# Designing a minibinder against a Saccharopolyspora thioesterase-like protein

A surface built largely from β-strands offers a binder little in the way of pockets. At this site, leucines lie among threonines, histidines, arginines and a glutamate, so a partner must cover nonpolar patches while accommodating the polar and charged groups beside them. The target was a fluoroacetyl-CoA-specific thioesterase-like domain-containing protein from Saccharopolyspora, and the binder was an 88-residue miniprotein. All structures and outcomes came from a prediction model rather than measurement, and real binding may differ.

Target sequence: MKPGLNAGTTHTVHRRIEQELTVPHILPGTLLERGETVLASGYLVALLESACWQVVHPHLEPHESAVGVDFVLTHCAPAWPRDLVEITVTCTRVSSETRDIEWHTSATNLRTRRVVGRMRHRLRIVESNRFQERTMRPRPSVRNSDPRQPES

Starting binder: SSPAENRAALERAVAEMEKILASFGISEELRNAMKAEARQRFDQDKSPEPDIIIILLSAVTKVDKEKDPGNPAQAAAVRQRIVDVLDQ

The two are predicted to dock like this:
């Protein structure tokens, strides 16, 4: 990975919540189609990870990719269609041993002035053409506890 | 909306942003950089219906980070004011 990504590195982006990011649209053909017309938790995770990816991407070598390993989300408040959400991500740790990059992330609704959610997130740098079946599993020294862990 | 209508909407929003920025005492140099960044981002946006408010917020955020990172409270207040005034 190219140098320059360190603990304390921060990034802010803005997203308009569109109808397609709401609960009824996250998994078509399921009972979620009957859900409230608010930003789905799964899409909130994706938006927060995407912001982390924007920071990581310029630091990737051509044979490298980044994959999600785990996260813990607290979904604090709703965001409705057309709400404007401000996302801030901060790198909290870069490990050369595990190739993990850890993050604290948050999303704020600029219409309501409420925190929509906060997420602790862990990305791992992998070889893009050599991705092996074992790379998404936590090592024995970490907990295998998140049933909703994002896949890459 | 047409490209000409989108450009006109951008220029009206840039003019309102300028008034907001001036009301916070933001220097002419920084205000000009923010307007230029907004126009550049608009020119690069290929959407038939660009989100003008996000273009403005992205421009202010970038310029603040690059040229004025030491006043985060003011920067946040500016972004909130842009939304309060223009995102109707």
């Amino acid at each position: 990975m190219k140098p320059g990504l360190n603990a304390g590195t921060t990034h802010t982006v803005h997203r308009r919540i569109e109808q397609e990011l709401t609960v009824p649209h996250i998994l078509p053909g399921t009972l979620l189609e009957r859900g409230e017309t608010v930003l789905a938790s799964g899409y909130l995770v994706a938006l927060l990870e995407s912001a982390c990816w924007q920071v990581v991407h310029p630091h990737l070598e051509p044979h490298e990719s980044a994959v999600g390993v785990d996260f813990v989300l607290t979904h604090c408040a709703p965001a409705w269609p057309r709400d404007l959400v401000e996302i801030t991500v901060t790198c909290t740790r870069v490990s050369s041993e595990t190739r993990d990059i850890e993050w604290h992330t948050s999303a704020t609704n600029l219409r309501t002035r409420r925190v929509v959610g906060r997420m602790r997130h862990r990305l791992r740098i992998v070889e893009s053409n050599r991705f092996q079946e074992r790379t998404m599993r936590p090592r024995p020294s970490v907990r295998n506890s998140d049933p909703r862990q994002p896949e890459s | 909306s047409s490209p000409a209508e989108n450009r006109a909407a951008l220029e009206r929003a840039v003019a309102e942003m300028e008034k907001i920025l001036a009301s916070f005492g933001i220097s002419e140099e920084l205000r000009n950089a923010m307007k230029a960044e907004a126009r550049q981002r608009f020119d690069q946006d290929k959407s038939p219906e660009p989100d003008i408010i996000i273009i403005l917020l992205s421009a202010v955020t970038k310029v603040d980070k690059e040229k004025d990172p030491g006043n985060p409270a003011q920067a946040a207040a500016v972004r909130q004011r842009i939304v309060d005034v223009l995102d109707q």

In the starting model, binder helix 3 laid I54 against target H14, R15, R16 and L84, and L57 against target H14 and L84, while K65 hydrogen-bonded to the backbone of target T10. On helix 4, V83 rested against target L110, and Q80 hydrogen-bonded to that leucine's backbone while touching target R113. Salt bridges joined binder D51 and D87 to target R16, binder R79 to target E86, and binder D84 to target R113. Mutations always refer to the binder, and each candidate was made from, and compared with, the running best.

## 1. L57Y + D87Y

The L57Y + D87Y candidate ranked far lower than the starting design. Binder L57 had lain against target H14 and L84, and loop residue D87 had paired with target R16. With both tyrosines, no reliable binding arrangement emerged. Added bulk or lost charge could have been responsible.

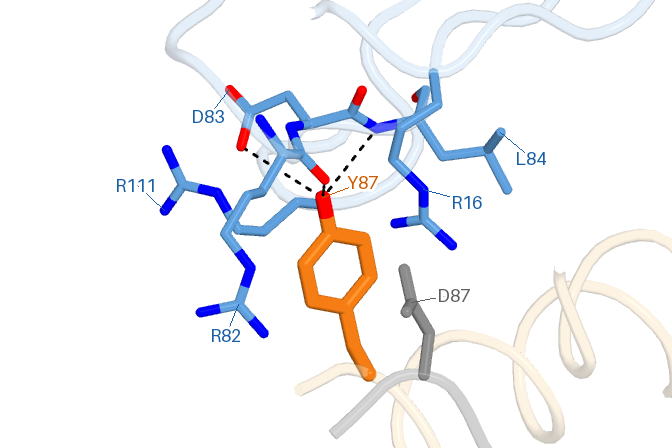
D87Y near target R16, R82 and L84, with the old side chain gray, the new one orange and target residues blue. Only one of the repeated predictions is pictured each time, with dashes for its possible hydrogen bonds; only those that persist from model to model count as bonds in the text.

## 2. D87E

D87E was predicted to be severely damaging. Glutamate retained the charge that had drawn binder D87 to target R16, yet the complex could no longer be modelled with confidence. Charge alone therefore seemed insufficient, and the extra methylene may have misplaced the carboxylate.

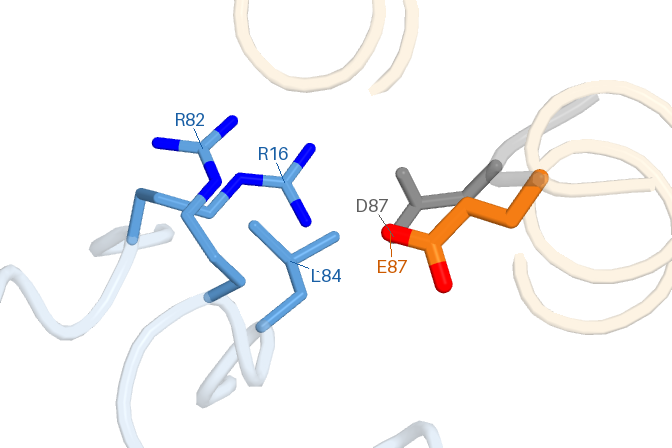
D87E overlaid on the earlier pose, near target R16, R82 and L84.

## 3. R79D

With R79D, predicted binding was much weaker. The helix 4 arginine had formed a salt bridge with target E86, whereas the variant found no dependable placement. Aspartate would have set one acid opposite another, probably turning attraction into repulsion.

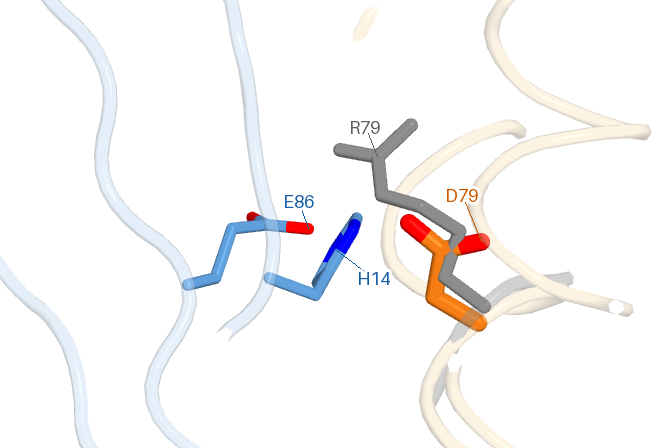
R79D overlaid on the earlier pose, beside target H14 and E86.

## 4. R41L

R41L ranked higher and became the running best. Neither side chain at this helix 2 position made lasting contact with the target. Leucine may have improved the binder's own packing, but the interface offered no explanation.

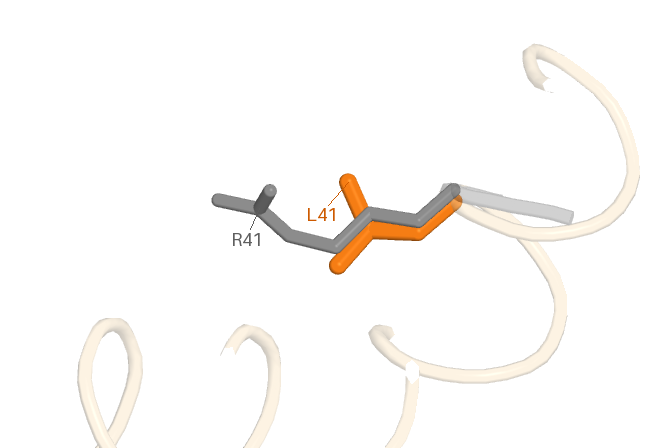
R41L, with no target residue close enough to draw.

## 5. D51P

D51P was expected to hurt badly. Proline removed the loop's salt bridge to target R16 and made no stable contact of its own. Binder I54 also lost its contact with target R16, and binder L57 with target L84. The missing charge or proline's constrained backbone may thus have disturbed neighbouring helix 3.

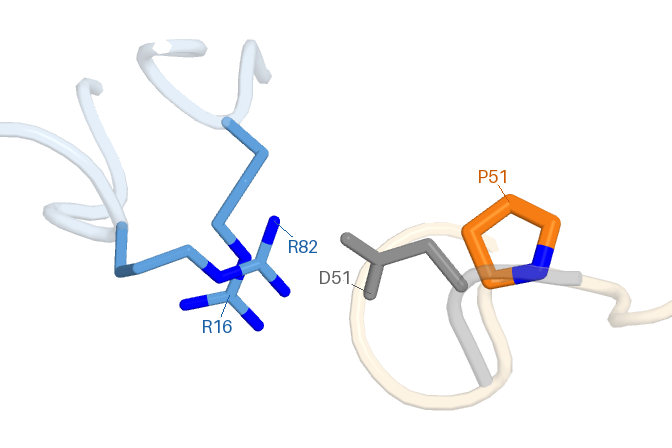
D51P beside target R16 and R82.

## 6. D51N + D84E

Together, D51N + D84E were predicted to be very harmful. The binder's aspartates had paired with target R16 and R113, respectively, and the variant had no convincing docked structure. One mutation neutralized an acid and the other lengthened one, so their effects could not be separated.

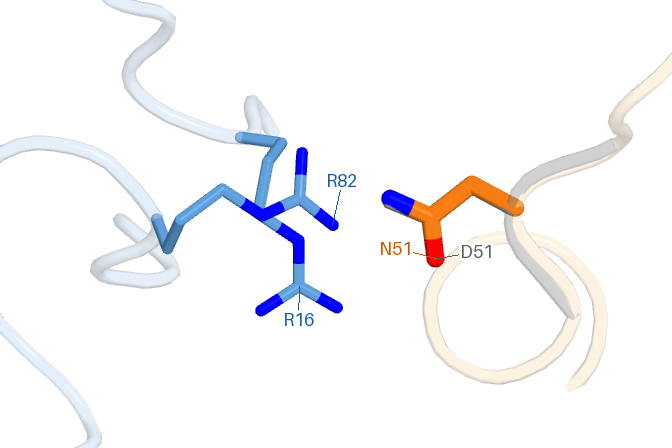
D51N overlaid on the earlier pose, near target R16 and R82.

## 7. L57N

The L57N candidate ranked far below the running best. Leucine had covered target H14 and L84, but with asparagine the binder's position became uncertain. A polar amide was presumably a poor substitute for a branched hydrocarbon against that ring and aliphatic side chain.

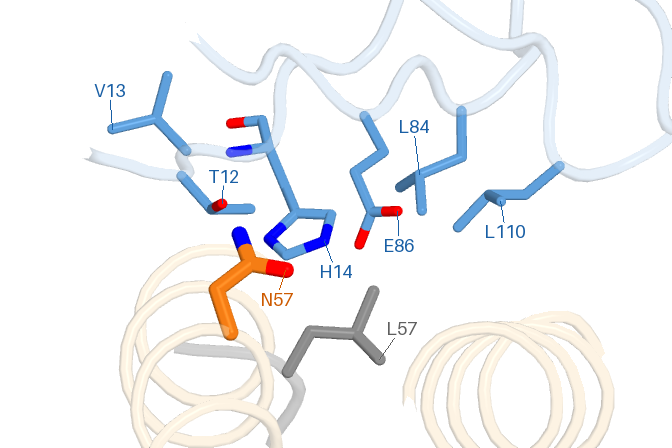
L57N overlaid on the earlier pose, among target T12, H14, L84, E86 and L110.

## 8. V83A

Predicted binding was weaker with V83A. Valine on helix 4 had rested against target L110, whereas alanine met target T92 in a different binding pose. A lone methyl group may have been too small to hold the original arrangement.

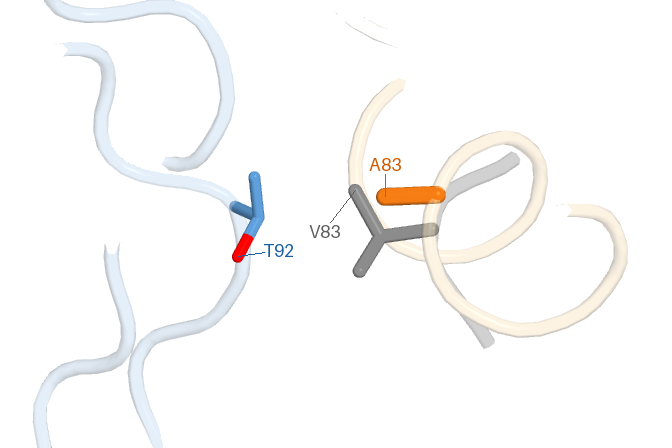
V83A near target T92, with the old binder overlaid on the new pose.

## 9. E49D + V78I

E49D + V78I was predicted to be advantageous, and both mutations joined R41L in the running best. Neither loop position 49 nor helix 4 position 78 engaged the target consistently, before or after. The contacts did not explain the gain, and neither mutation could be credited alone.

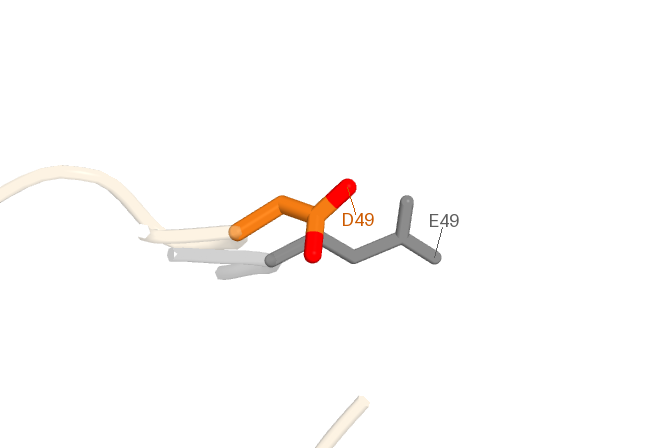
E49D, with no target residue near enough to show.

## 10. M34I

M34I was expected to help and was carried forward. Like methionine, isoleucine at this helix 2 position formed no persistent target contact. Any benefit was presumably indirect, perhaps from a less flexible side chain within the binder's fold.

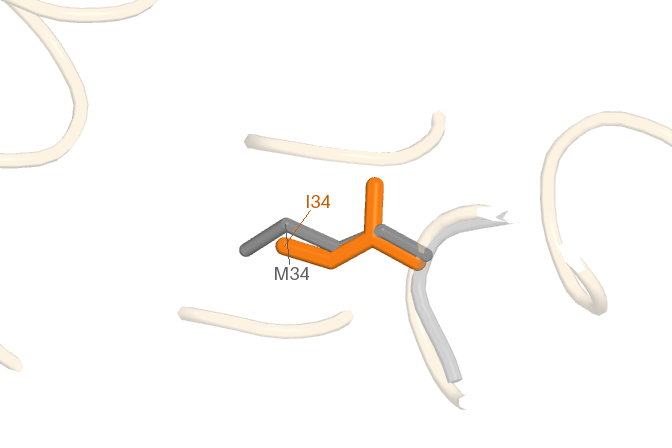
M34I, with no target residue in drawing range.

## 11. T61S

The T61S candidate ranked lower. In the running best, T61 on helix 3 sat against target T12, while serine only grazed target T12 and H14. Because the hydroxyl was retained, the loss probably reflected the packing supplied by threonine's methyl group.

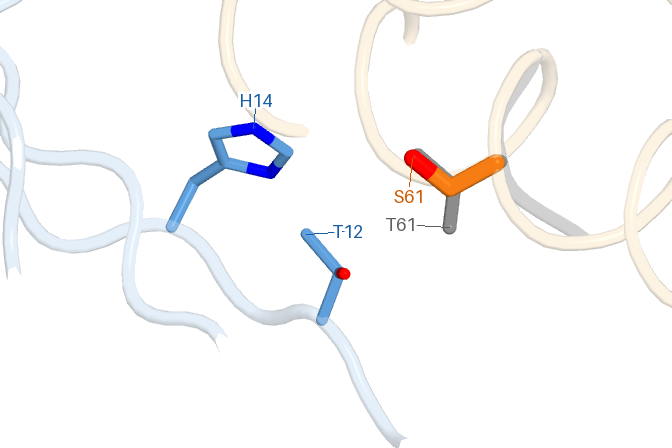
T61S beside target T12 and H14.

## 12. V83L

V83L made predicted binding much weaker. Leucine still lay against target L110, as valine had, so the contacts did not account for the drop. Taken with V83A, the result suggested a requirement for valine's particular size and shape.

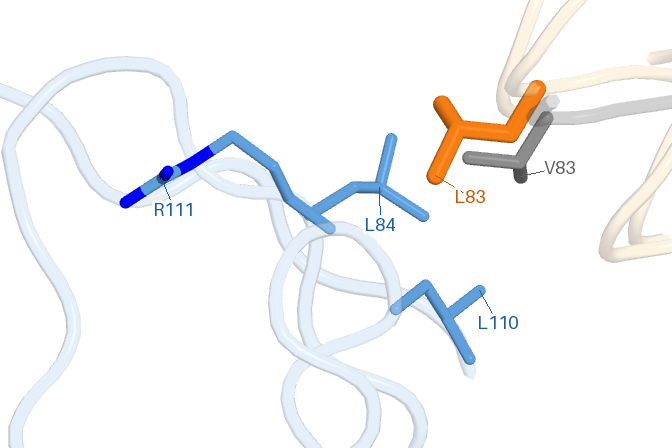
V83L near target L84, L110 and R111.

## 13. S47A + D64S

S47A + D64S was predicted to be harmless, ranking about level with the running best, and was not retained. Loop position 47 and helix 3 position 64 had no sustained target contact in either design, consistent with the neutral outcome.

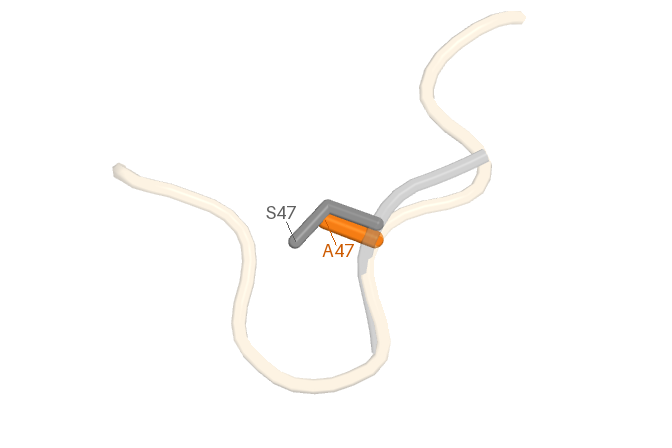
S47A, with no target residue close enough to display.

## 14. L57F + Q80R

The L57F + Q80R candidate ranked much lower. Phenylalanine kept leucine's contacts with target H14 and L84 and also reached target L110, while binder R79 gained contact with target H14. However, binder R80 lost glutamine's hydrogen bond to the target L110 backbone and merely brushed target R113. Binder K65 also lost its bond to the target T10 backbone. The ring may have shifted the binder, or the new arginine may have been repelled by target R113.

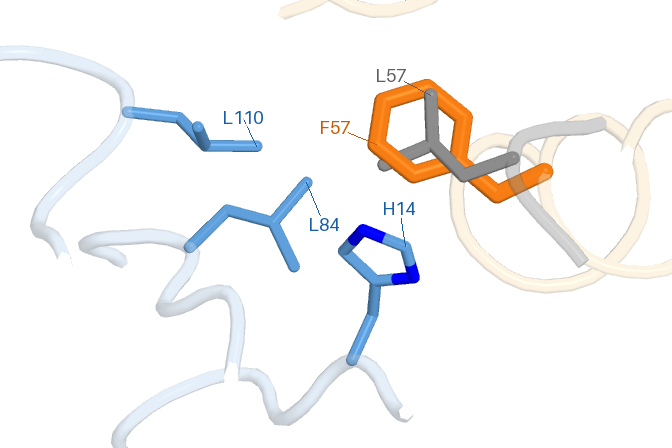
L57F against target H14, L84 and L110.

## 15. D87S

D87S was predicted to be harmful. The salt bridge to target R16 disappeared, and serine established no regular contact in its place. The penalty was milder than that of D87E in its earlier background, hinting that a small neutral residue was easier to accommodate here than a longer acid.

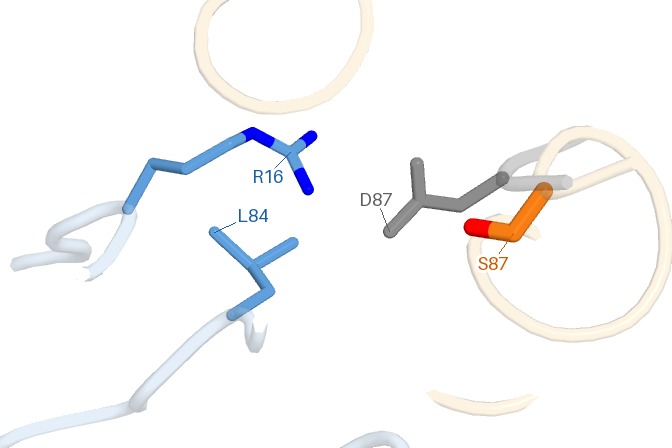
D87S near target R16 and L84.

## 16. L57R + D87N

For L57R + D87N, predicted binding was far weaker. Binder L57 had covered target H14 and L84, and binder D87 had paired with target R16, but the variant could not be placed reliably. Introducing charge at a nonpolar contact and removing it from a salt bridge were both plausible causes.

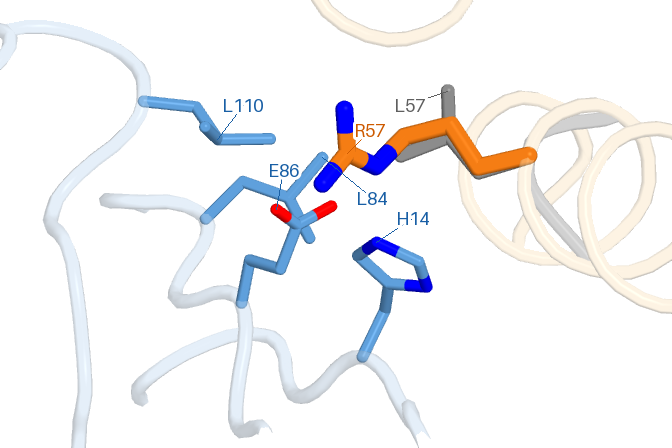
L57R overlaid on the earlier pose, near target H14, L84, E86 and L110.

## The resulting design

The best design was candidate 10, carrying M34I + R41L + E49D + V78I. It ranked far higher than the start and had a confidently predicted interface, although none of these mutations made lasting contact with the target.

Final binder: SSPAENRAALERAVAEMEKILASFGISEELRNAIKAEARQLFDQDKSPDPDIIIILLSAVTKVDKEKDPGNPAQAAAIRQRIVDVLDQ

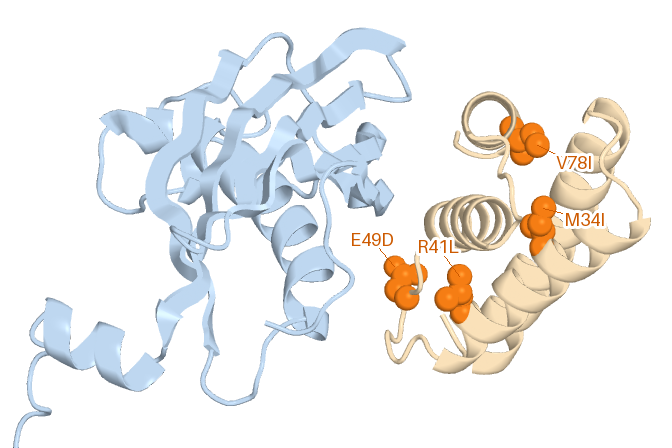
The final complex, with the target pale blue, the binder pale orange and side chains differing from the start as orange spheres.

## What the target asked of a binder

The predictions favored closely fitted side chains at the centre of the binder's interface: leucine at 57 against target H14 and L84, valine at 83 against target L110, and threonine at 61 against target T12. Around these, they favored complementary charges, with aspartates at 51 and 87 facing target R16 and arginine at 79 facing target E86. Binder I54, K65, Q80 and D84 completed the modelled interface through packing, backbone hydrogen bonds and a salt bridge to target R113, but none was mutated alone.

The predictions argued against a polar residue at 57, a smaller or larger one at 83, trimming 61 to serine, proline at 51, charge reversal at 79, and lengthening or neutralizing the acid at 87. Bulkier residues at 57 also fared poorly, though only alongside other mutations. Overall, they favored preserving the contact surface and seeking gains elsewhere in the binder's fold.